The target is a DUF3168 domain-containing protein from Carnobacterium maltaromaticum.

Target sequence: MIPTDEVYSILMNDEPLLALVNKKMIFSFFIPEDDKKVEKSPIVRLNEVGEVPSSFASNVPCSMTWAVQISAWSPETSILIAVQQRLDKVMLQNGWIMARNYPIGQDPDMTEFMMLARVYQTTKIITID

Starting nanobody (VHH), numbered sequentially along the chain: EVQLVESGGGQVETGGSLRLSCQASGSIDNILVMAWFRQRPGKEREFVATILQKLGTVTYGSSVKGRFTISRDNAKSTVYLQMNSLKPEDTAVYYCYAVRVFSESWGQGTQVTVSS

Modelled complex:
């Protein structure tokens, strides 16, 4: 299992989020070109931003920090703020803490869209064999 | 605050139709989304349909797609759920749901009962 799979499952199980975002518009890694349309917004993308050892036992790593960026696009900034609020709540309920906020701004490559991005992180215990 | 009042529930035979209404009042100018959820007996509340207020984009749950239609009347601040080809599995309490930037509101629910 990779970090984006866990986050994807978290989002798919949150019924209030699905009132804001069509579940078919939640993507891992990349957004298909045919789906980059205003009428399909909000659009959500998940991407991993790193894994680092976060604790040690006898100088051997025994935990990892997983970090996933969640990005969202909509022409309506108020929708993006509502998505942000829901994401923070559902991620925290599932043990992921917001670690980095990128302010809402216009996407320079998709100028009809405003964009948000937030990095969430959690700690995983390493099974040492 | 936003107040949501559902109406139009009732009893209907399998294959029949009902139209639910949800009228919003109070601080309605900033509603972003209106949606319908339902809670079937012994089940958790599940998503049925949503309509984005500004863009008008609609989305449906897979179990109701093709049979249910969500729509709105801006002048009346009302959202409708037209339910066609009803099945006994559609028996549930139907809830209206509204989202603003910093708050959400639920209606009290309206019972729909589909007899076999």
């Amino acid at each position: 299992m990779i970090p984006t799979d866990e986050v994807y499952s978290i989002l798919m199980n949150d019924e209030p989020l699905l009132a804001l975002v069509n579940k078919k518009m939640i993507f891992s890694f990349f957004i298909p070109e045919d789906d980059k349309k205003v009428e399909k917004s909000p659009i959500v993308r998940l991407n991993e931003v790193g894994e680092v050892p976060s604790s040690f036992a006898s100088n051997v790593p025994c935990s990892m920090t997983w970090a996933v960026q969640i990005s969202a696009w909509s022409p309506e900034t108020s929708i993006l703020i509502a998505v942000q609020q829901r994401l923070d709540k559902v991620m925290l309920q599932n043990g992921w803490i917001m670690a980095r906020n990128y302010p809402i701004g216009q996407d320079p490559d998709m100028t009809e869209f405003m964009m948000l991005a937030r990095v969430y992180q959690t700690t995983k215990i390493i099974t040492i064999d | 605050e936003v107040q949501l009042v559902e109406s139009g529930g009732g009893q209907v035979e399998t294959g029949g139709s009902l139209r639910l209404s949800c009228q919003a009042s109070g601080s309605i100018d900033n509603i972003l989304v209106m949606a319908w959820f339902r809670q079937r007996p012994g089940k958790e509340r599940e998503f049925v349909a949503t309509i984005l207020q500004k863009l008008g984009t609609v989305t449906y749950g897979s179990s109701v797609k093709g049979r249910f239609t969500i729509s709105r009347d801006n002048a009346k601040s009302t959202v409708y759920l037209q339910m066609n080809s009803l099945k006994p599995e559609d028996t549930a309490v139907y809830y209206c749901y509204a989202v603003r930037v910093f708050s959400e509101s639920w209606g009290q629910g309206t019972q729909v009962t589909v007899s076999s």

All structures and binding outcomes described here are computed predictions, and none has been measured.

## Mutant 1: T50L

T50L, in CDR2, is predicted to weaken binding greatly. The threonine lies against target A19 and hydrogen-bonds to its backbone; with leucine, the model cannot place the binder reliably. Leucine is larger and has no hydroxyl, so either crowding or the missing bond could be responsible. The starting design remains the running best.

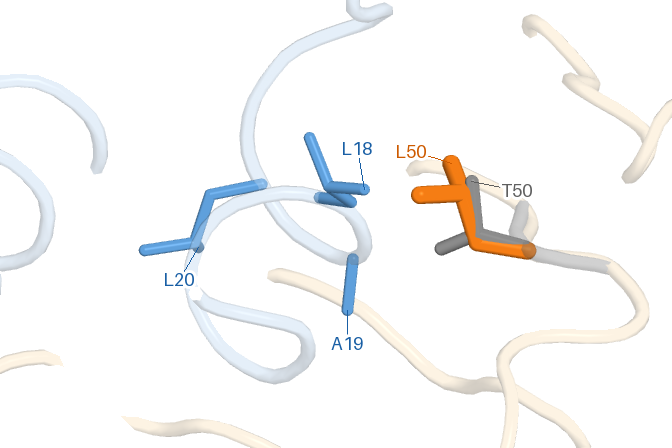
T50L overlaid on the earlier pose near target L18, A19 and L20, with the old side chain gray, the new one orange and target residues blue. Here and below, any dashes link polar atoms that lie close in one sampled model; the description keeps to bonds found in a majority of the models.

## Mutant 2: Y97K

Y97K, at the base of CDR3, scores far below the running best and is dropped. The tyrosine rests on target A19, while the lysine mutant has no dependable pose. An alanine methyl group is probably better covered by an aromatic ring than by a flexible, charged chain.

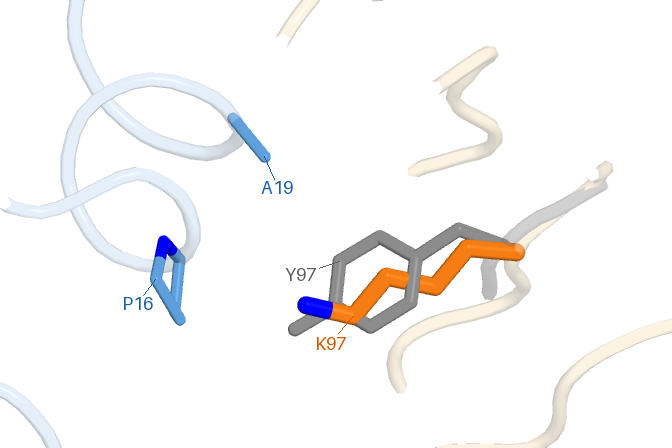
Y97K beside target P16 and A19.

## Mutant 3: F102Y

With F102Y in CDR3, the modelled interaction gets stronger, and this mutant becomes the running best. Both rings lie against target I81 and Q85. The added hydroxyl may suit the partly polar surroundings, but no new hydrogen bond appears, so the contacts do not explain the gain.

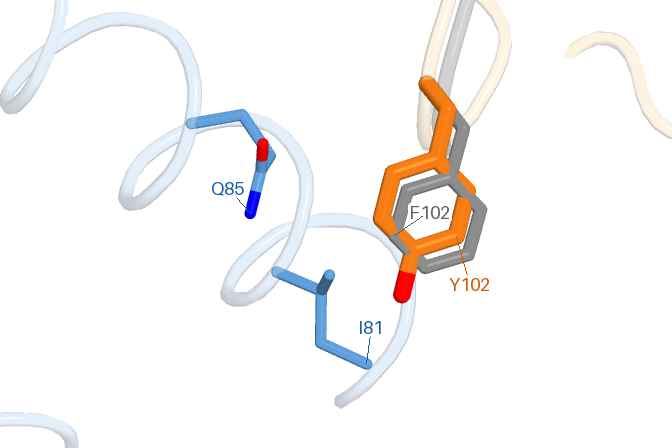
F102Y with target I81 and Q85.

## Mutant 4: L55N+T59P

The CDR2 pair L55N+T59P ranks far worse and is not kept. In the running best, binder L55 touches target V38 and binder T59 touches target N22; the mutant's placement is uncertain. Asparagine gives up a hydrophobic surface, and proline restricts the backbone and removes its amide hydrogen. Either could do the damage.

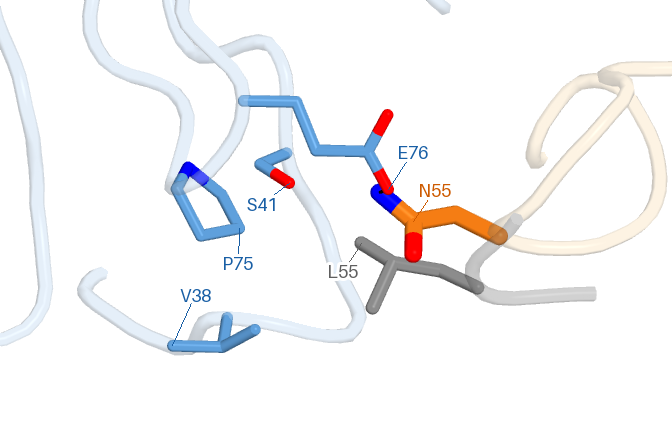
L55N among target V38, S41, P75 and E76.

## Mutant 5: E104N

E104N, in CDR3, makes the nanobody less likely to bind, by the model. Neither side chain holds a consistent contact with the target, so direct contacts offer no explanation. Losing the negative charge might reduce a longer-range attraction to target R86. The glutamate stays.

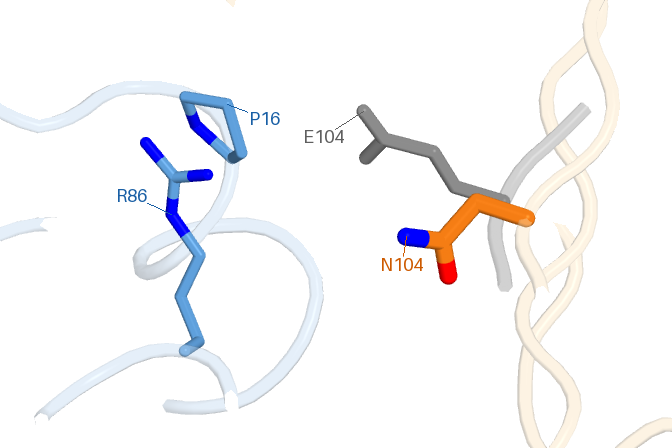
E104N with target P16 and R86.

## Mutant 6: T57Y

T57Y, in CDR2, scores far below the running best, so threonine is retained. It only grazes target E39, whereas tyrosine settles against both E39 and V38. Meanwhile binder L55 loses its own contact with target V38, which suggests that the large ring displaces a neighbor. Extra contact at one position need not improve the whole interface.

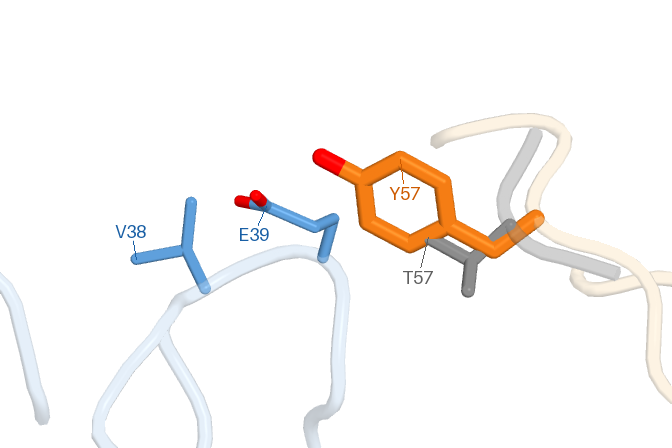
T57Y next to target V38 and E39.

## Mutant 7: V33T+T50D+Y102F

V33T+T50D+Y102F, with a substitution in each CDR, is predicted to weaken binding sharply and is discarded. Beforehand, binder V33 covers target A19 and L20, binder T50 bonds to the A19 backbone, and binder Y102 meets target I81 and Q85.

The mutant docks differently. Its T33 hydrogen-bonds to the backbone of target E48, its D50 sits close to that residue's like charge, and its F102 lies on the target's Y102, M115, L116 and A117. Added polarity may make the original hydrophobic patch unattractive, though no single substitution can be blamed.

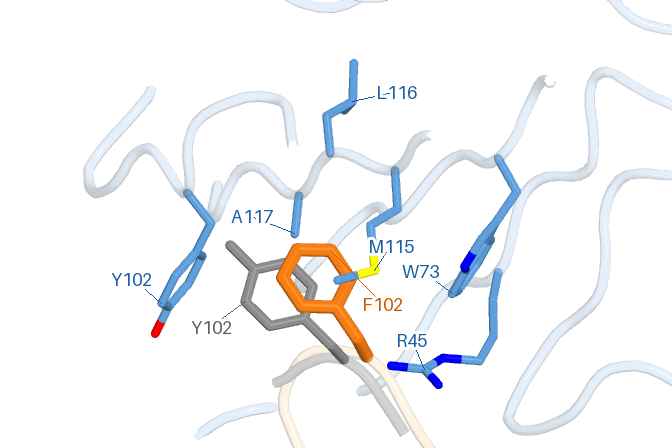
Binder Y102F with target R45, W73, Y102, M115, L116 and A117, the earlier binder overlaid on the mutant's pose.

## Mutant 8: V99F+V101W

V99F+V101W, in CDR3, ranks far worse, and both valines stay. Binder V99 sits against target L20, and binder V101 against target S78 and I81. With the aromatic replacements, no convincing complex emerges. These target residues lie in helices that may leave little room for large rings, although the pair does not reveal which ring is at fault.

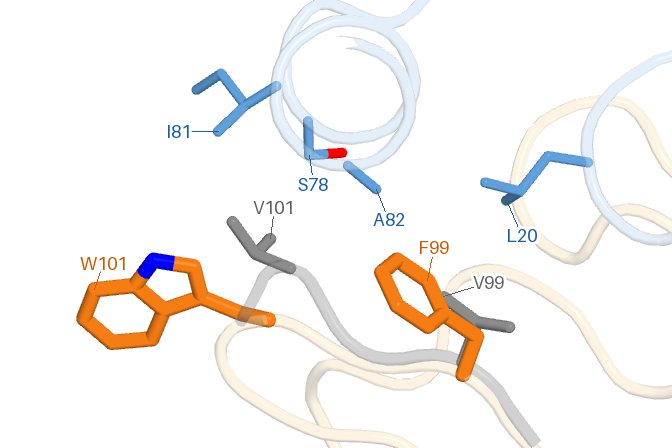
V99F+V101W overlaid on the earlier pose, with target L20, S78, I81 and A82.

## Mutant 9: L55F

The modelled interaction gets much weaker with L55F, which is set aside. At this CDR2 position leucine contacts target V38, but phenylalanine leans on target E76 instead. A nonpolar ring beside a carboxylate is plausibly a poor trade for contact between aliphatic side chains.

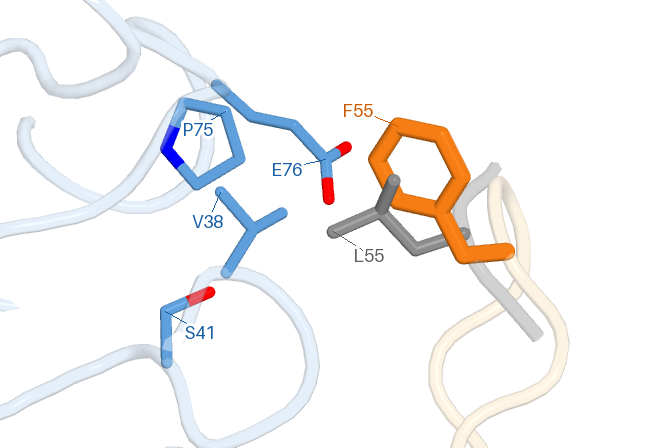
L55F amid target V38, S41, P75 and E76.

## Mutant 10: L52Y+L55R+R100T

L52Y+L55R+R100T is predicted to strengthen binding and becomes the running best. In CDR2, L52 only brushes target S41 and P42, whereas Y52 lies against target P42 and I79 and hydrogen-bonds to the backbone of target L20.

Binder R55 replaces leucine's hydrophobic contact with hydrogen bonds to the target's V38 and S41 backbones and S41 side chain, plus a salt bridge to target E76. Arginine's long reach and charged, hydrogen-donating tip suit such an oxygen-rich spot. In CDR3, position 100 skims target A82 both before and after. The contacts point to CDR2 as the source of the gain, but no substitution is tested alone.

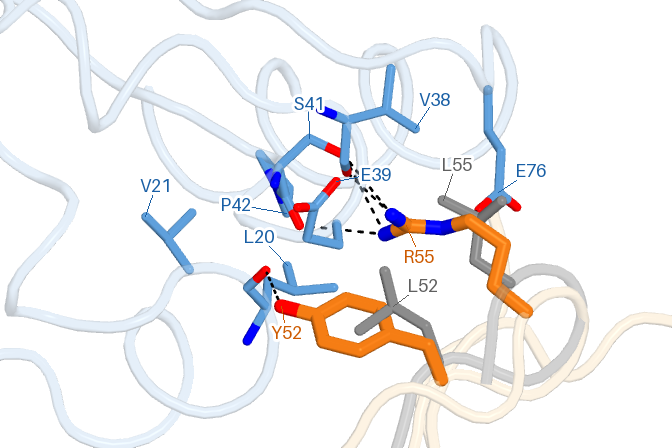
L52Y and L55R with target L20, V21, V38, E39, S41, P42 and E76.

## Mutant 11: Y52I+E104K

Y52I+E104K is far less likely to bind, by the model, and is rejected. In the running best, binder E104 now forms salt bridges with target R86 and K89, which lysine would be expected to repel. Isoleucine also lacks the ring and hydroxyl with which binder Y52 engages target P42, I79 and L20. The mutant has no trustworthy pose, so both explanations remain inferences.

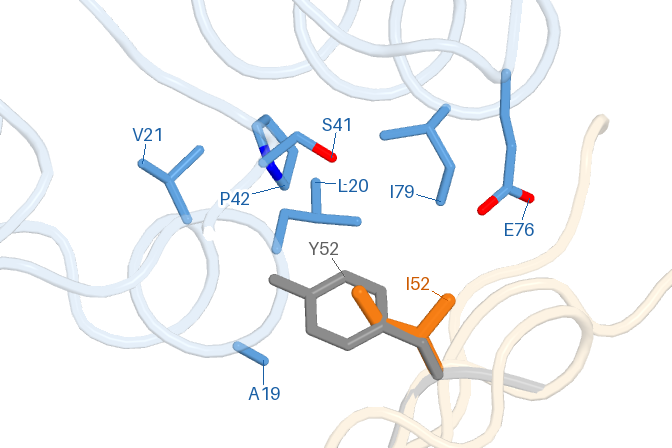
Y52I overlaid on the earlier pose, with target residues including L20, P42 and I79.

## Mutant 12: Y52V+Y102S

Y52V+Y102S scores far below the running best, so both tyrosines remain. Binder V52 makes no lasting target contact, while position 102 touches target Q85 lightly as either residue. Elsewhere, binder R55 loses its hydrogen bonds to target S41 and binder T59 leaves target N22, although binder V101 gains a backbone hydrogen bond to target Q85. The losses cluster in CDR2, suggesting that Y52 helps seat that loop, but the serine may contribute too.

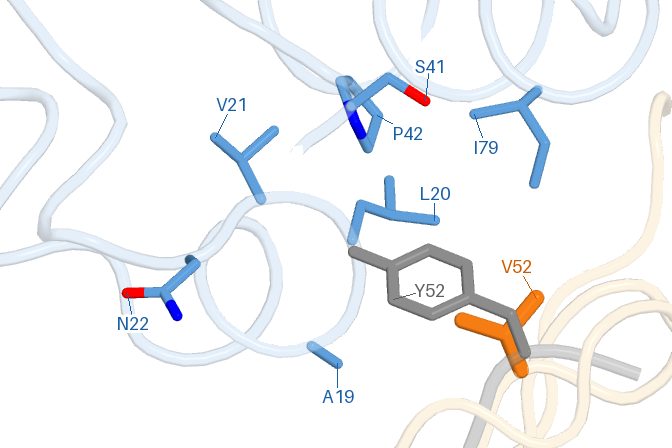
Y52V with target residues including L20, N22, S41, P42 and I79.

## Mutant 13: T100A+E104H

With T100A+E104H in CDR3, the modelled interaction gets much weaker, and neither substitution is kept. Position 100 still has only glancing contact with target A82. Histidine at 104 merely brushes target R86, where glutamate paired with R86 and K89. Binder framework residue F47 also loses its backbone hydrogen bond to target E15 and its contacts with L18 and A19. The missing negative charge is the likelier cause, though it is not isolated here.

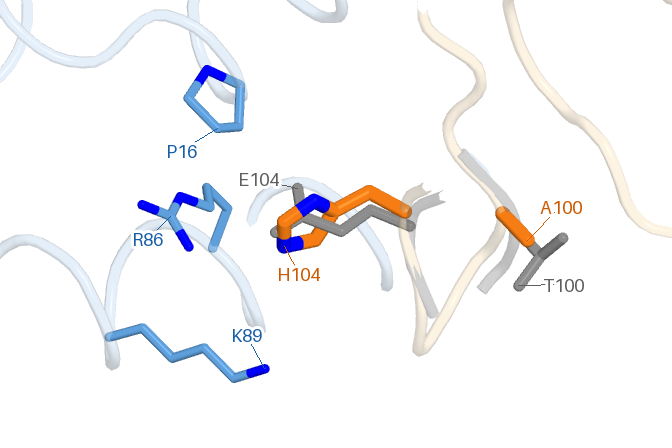
T100A+E104H with target P16, R86 and K89.

## Mutant 14: V99A

V99A, in CDR3, ranks worse, so valine stays. Alanine scarcely reaches target L20, which valine covers. Other binder contacts disappear as well: F47 with target L18, T50's packing against target A19, and R55's bond to the target S41 backbone. A new contact between binder E104 and target P16 apparently does not compensate. Valine seems to supply bulk that steadies the wider interface.

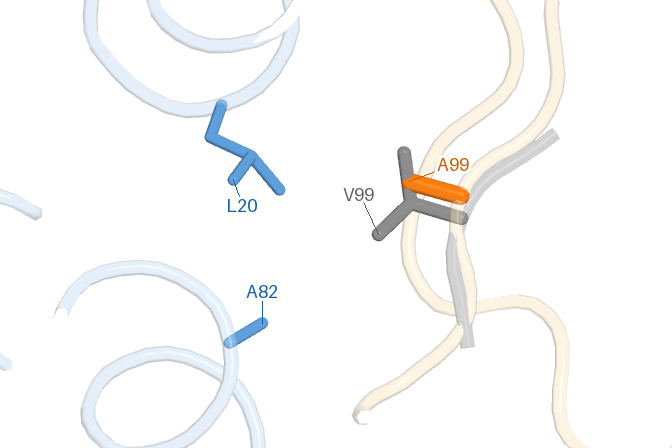
V99A near target L20 and A82.

## Mutant 15: V33I+V101A

V33I+V101A scores above the running best, and both substitutions are carried forward. In CDR1, V33 contacts only target L20 at this stage, and the longer isoleucine reaches A19 too. In CDR3, alanine keeps valine's contact with target I81 but gives up S78. Fuller hydrophobic coverage, relief of crowding, or both could account for the gain.

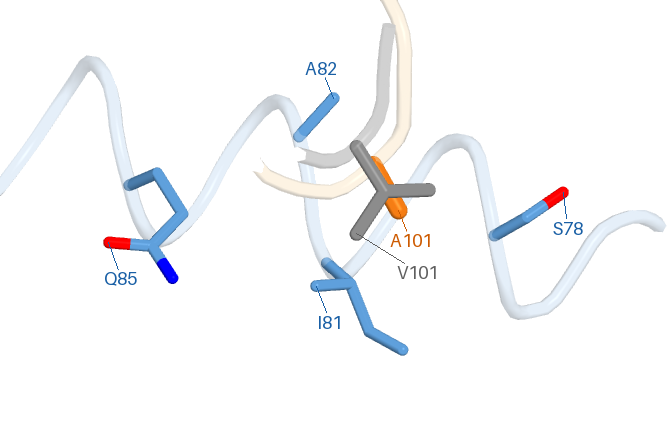
V101A with target S78, I81, A82 and Q85.

## The final design and what the target wants

Mutant 15 is the overall best. It carries V33I+L52Y+L55R+R100T+V101A+F102Y, ranks far better than the start, and has a confidently predicted interface.

Final sequence: EVQLVESGGGQVETGGSLRLSCQASGSIDNILIMAWFRQRPGKEREFVATIYQKRGTVTYGSSVKGRFTISRDNAKSTVYLQMNSLKPEDTAVYYCYAVTAYSESWGQGTQVTVSS

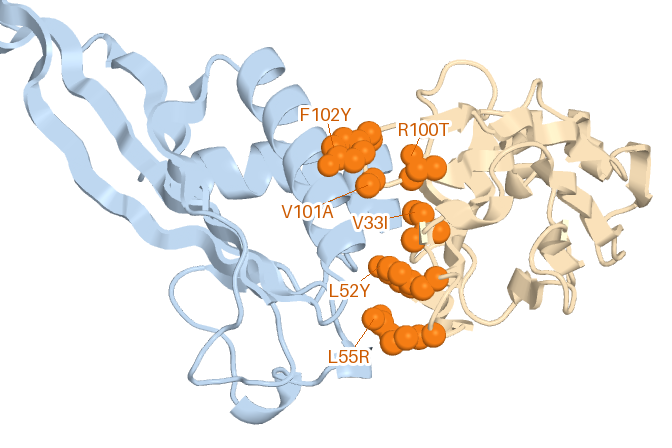
The final complex, with the target pale blue, the binder pale orange and side chains that differ from the start as orange spheres.

The predictions favor a close, mostly hydrophobic fit around target A19 and L20, supplied by binder I33, F37, F47, Y97 and V99. Hydroxyl-bearing T50 and Y52 add hydrogen bonds to the target backbone there, and Y52 also covers target P42 and I79. Along target S78 to I81, the favored binder combines L32, a small residue at 101 and tyrosine at 102. Binder K54 and T59 extend the interface to target E76 and N22, respectively.

Complementary charge is also favored: glutamate at binder 104 facing target R86 and, less certainly, arginine at 55 near target E76. R55 arrives with other substitutions, and its bonds are not among the final model's contacts.

On the binder, the predictions argue against leucine at 50, lysine at 97, aromatic rings at 55 or 57, shrinking V99 and removing the charge at 104. Aliphatic replacements for Y52, polar T33 with acidic D50, N55 with P59, and large rings at 99 and 101 also fare poorly in the model, though only as parts of combined substitutions.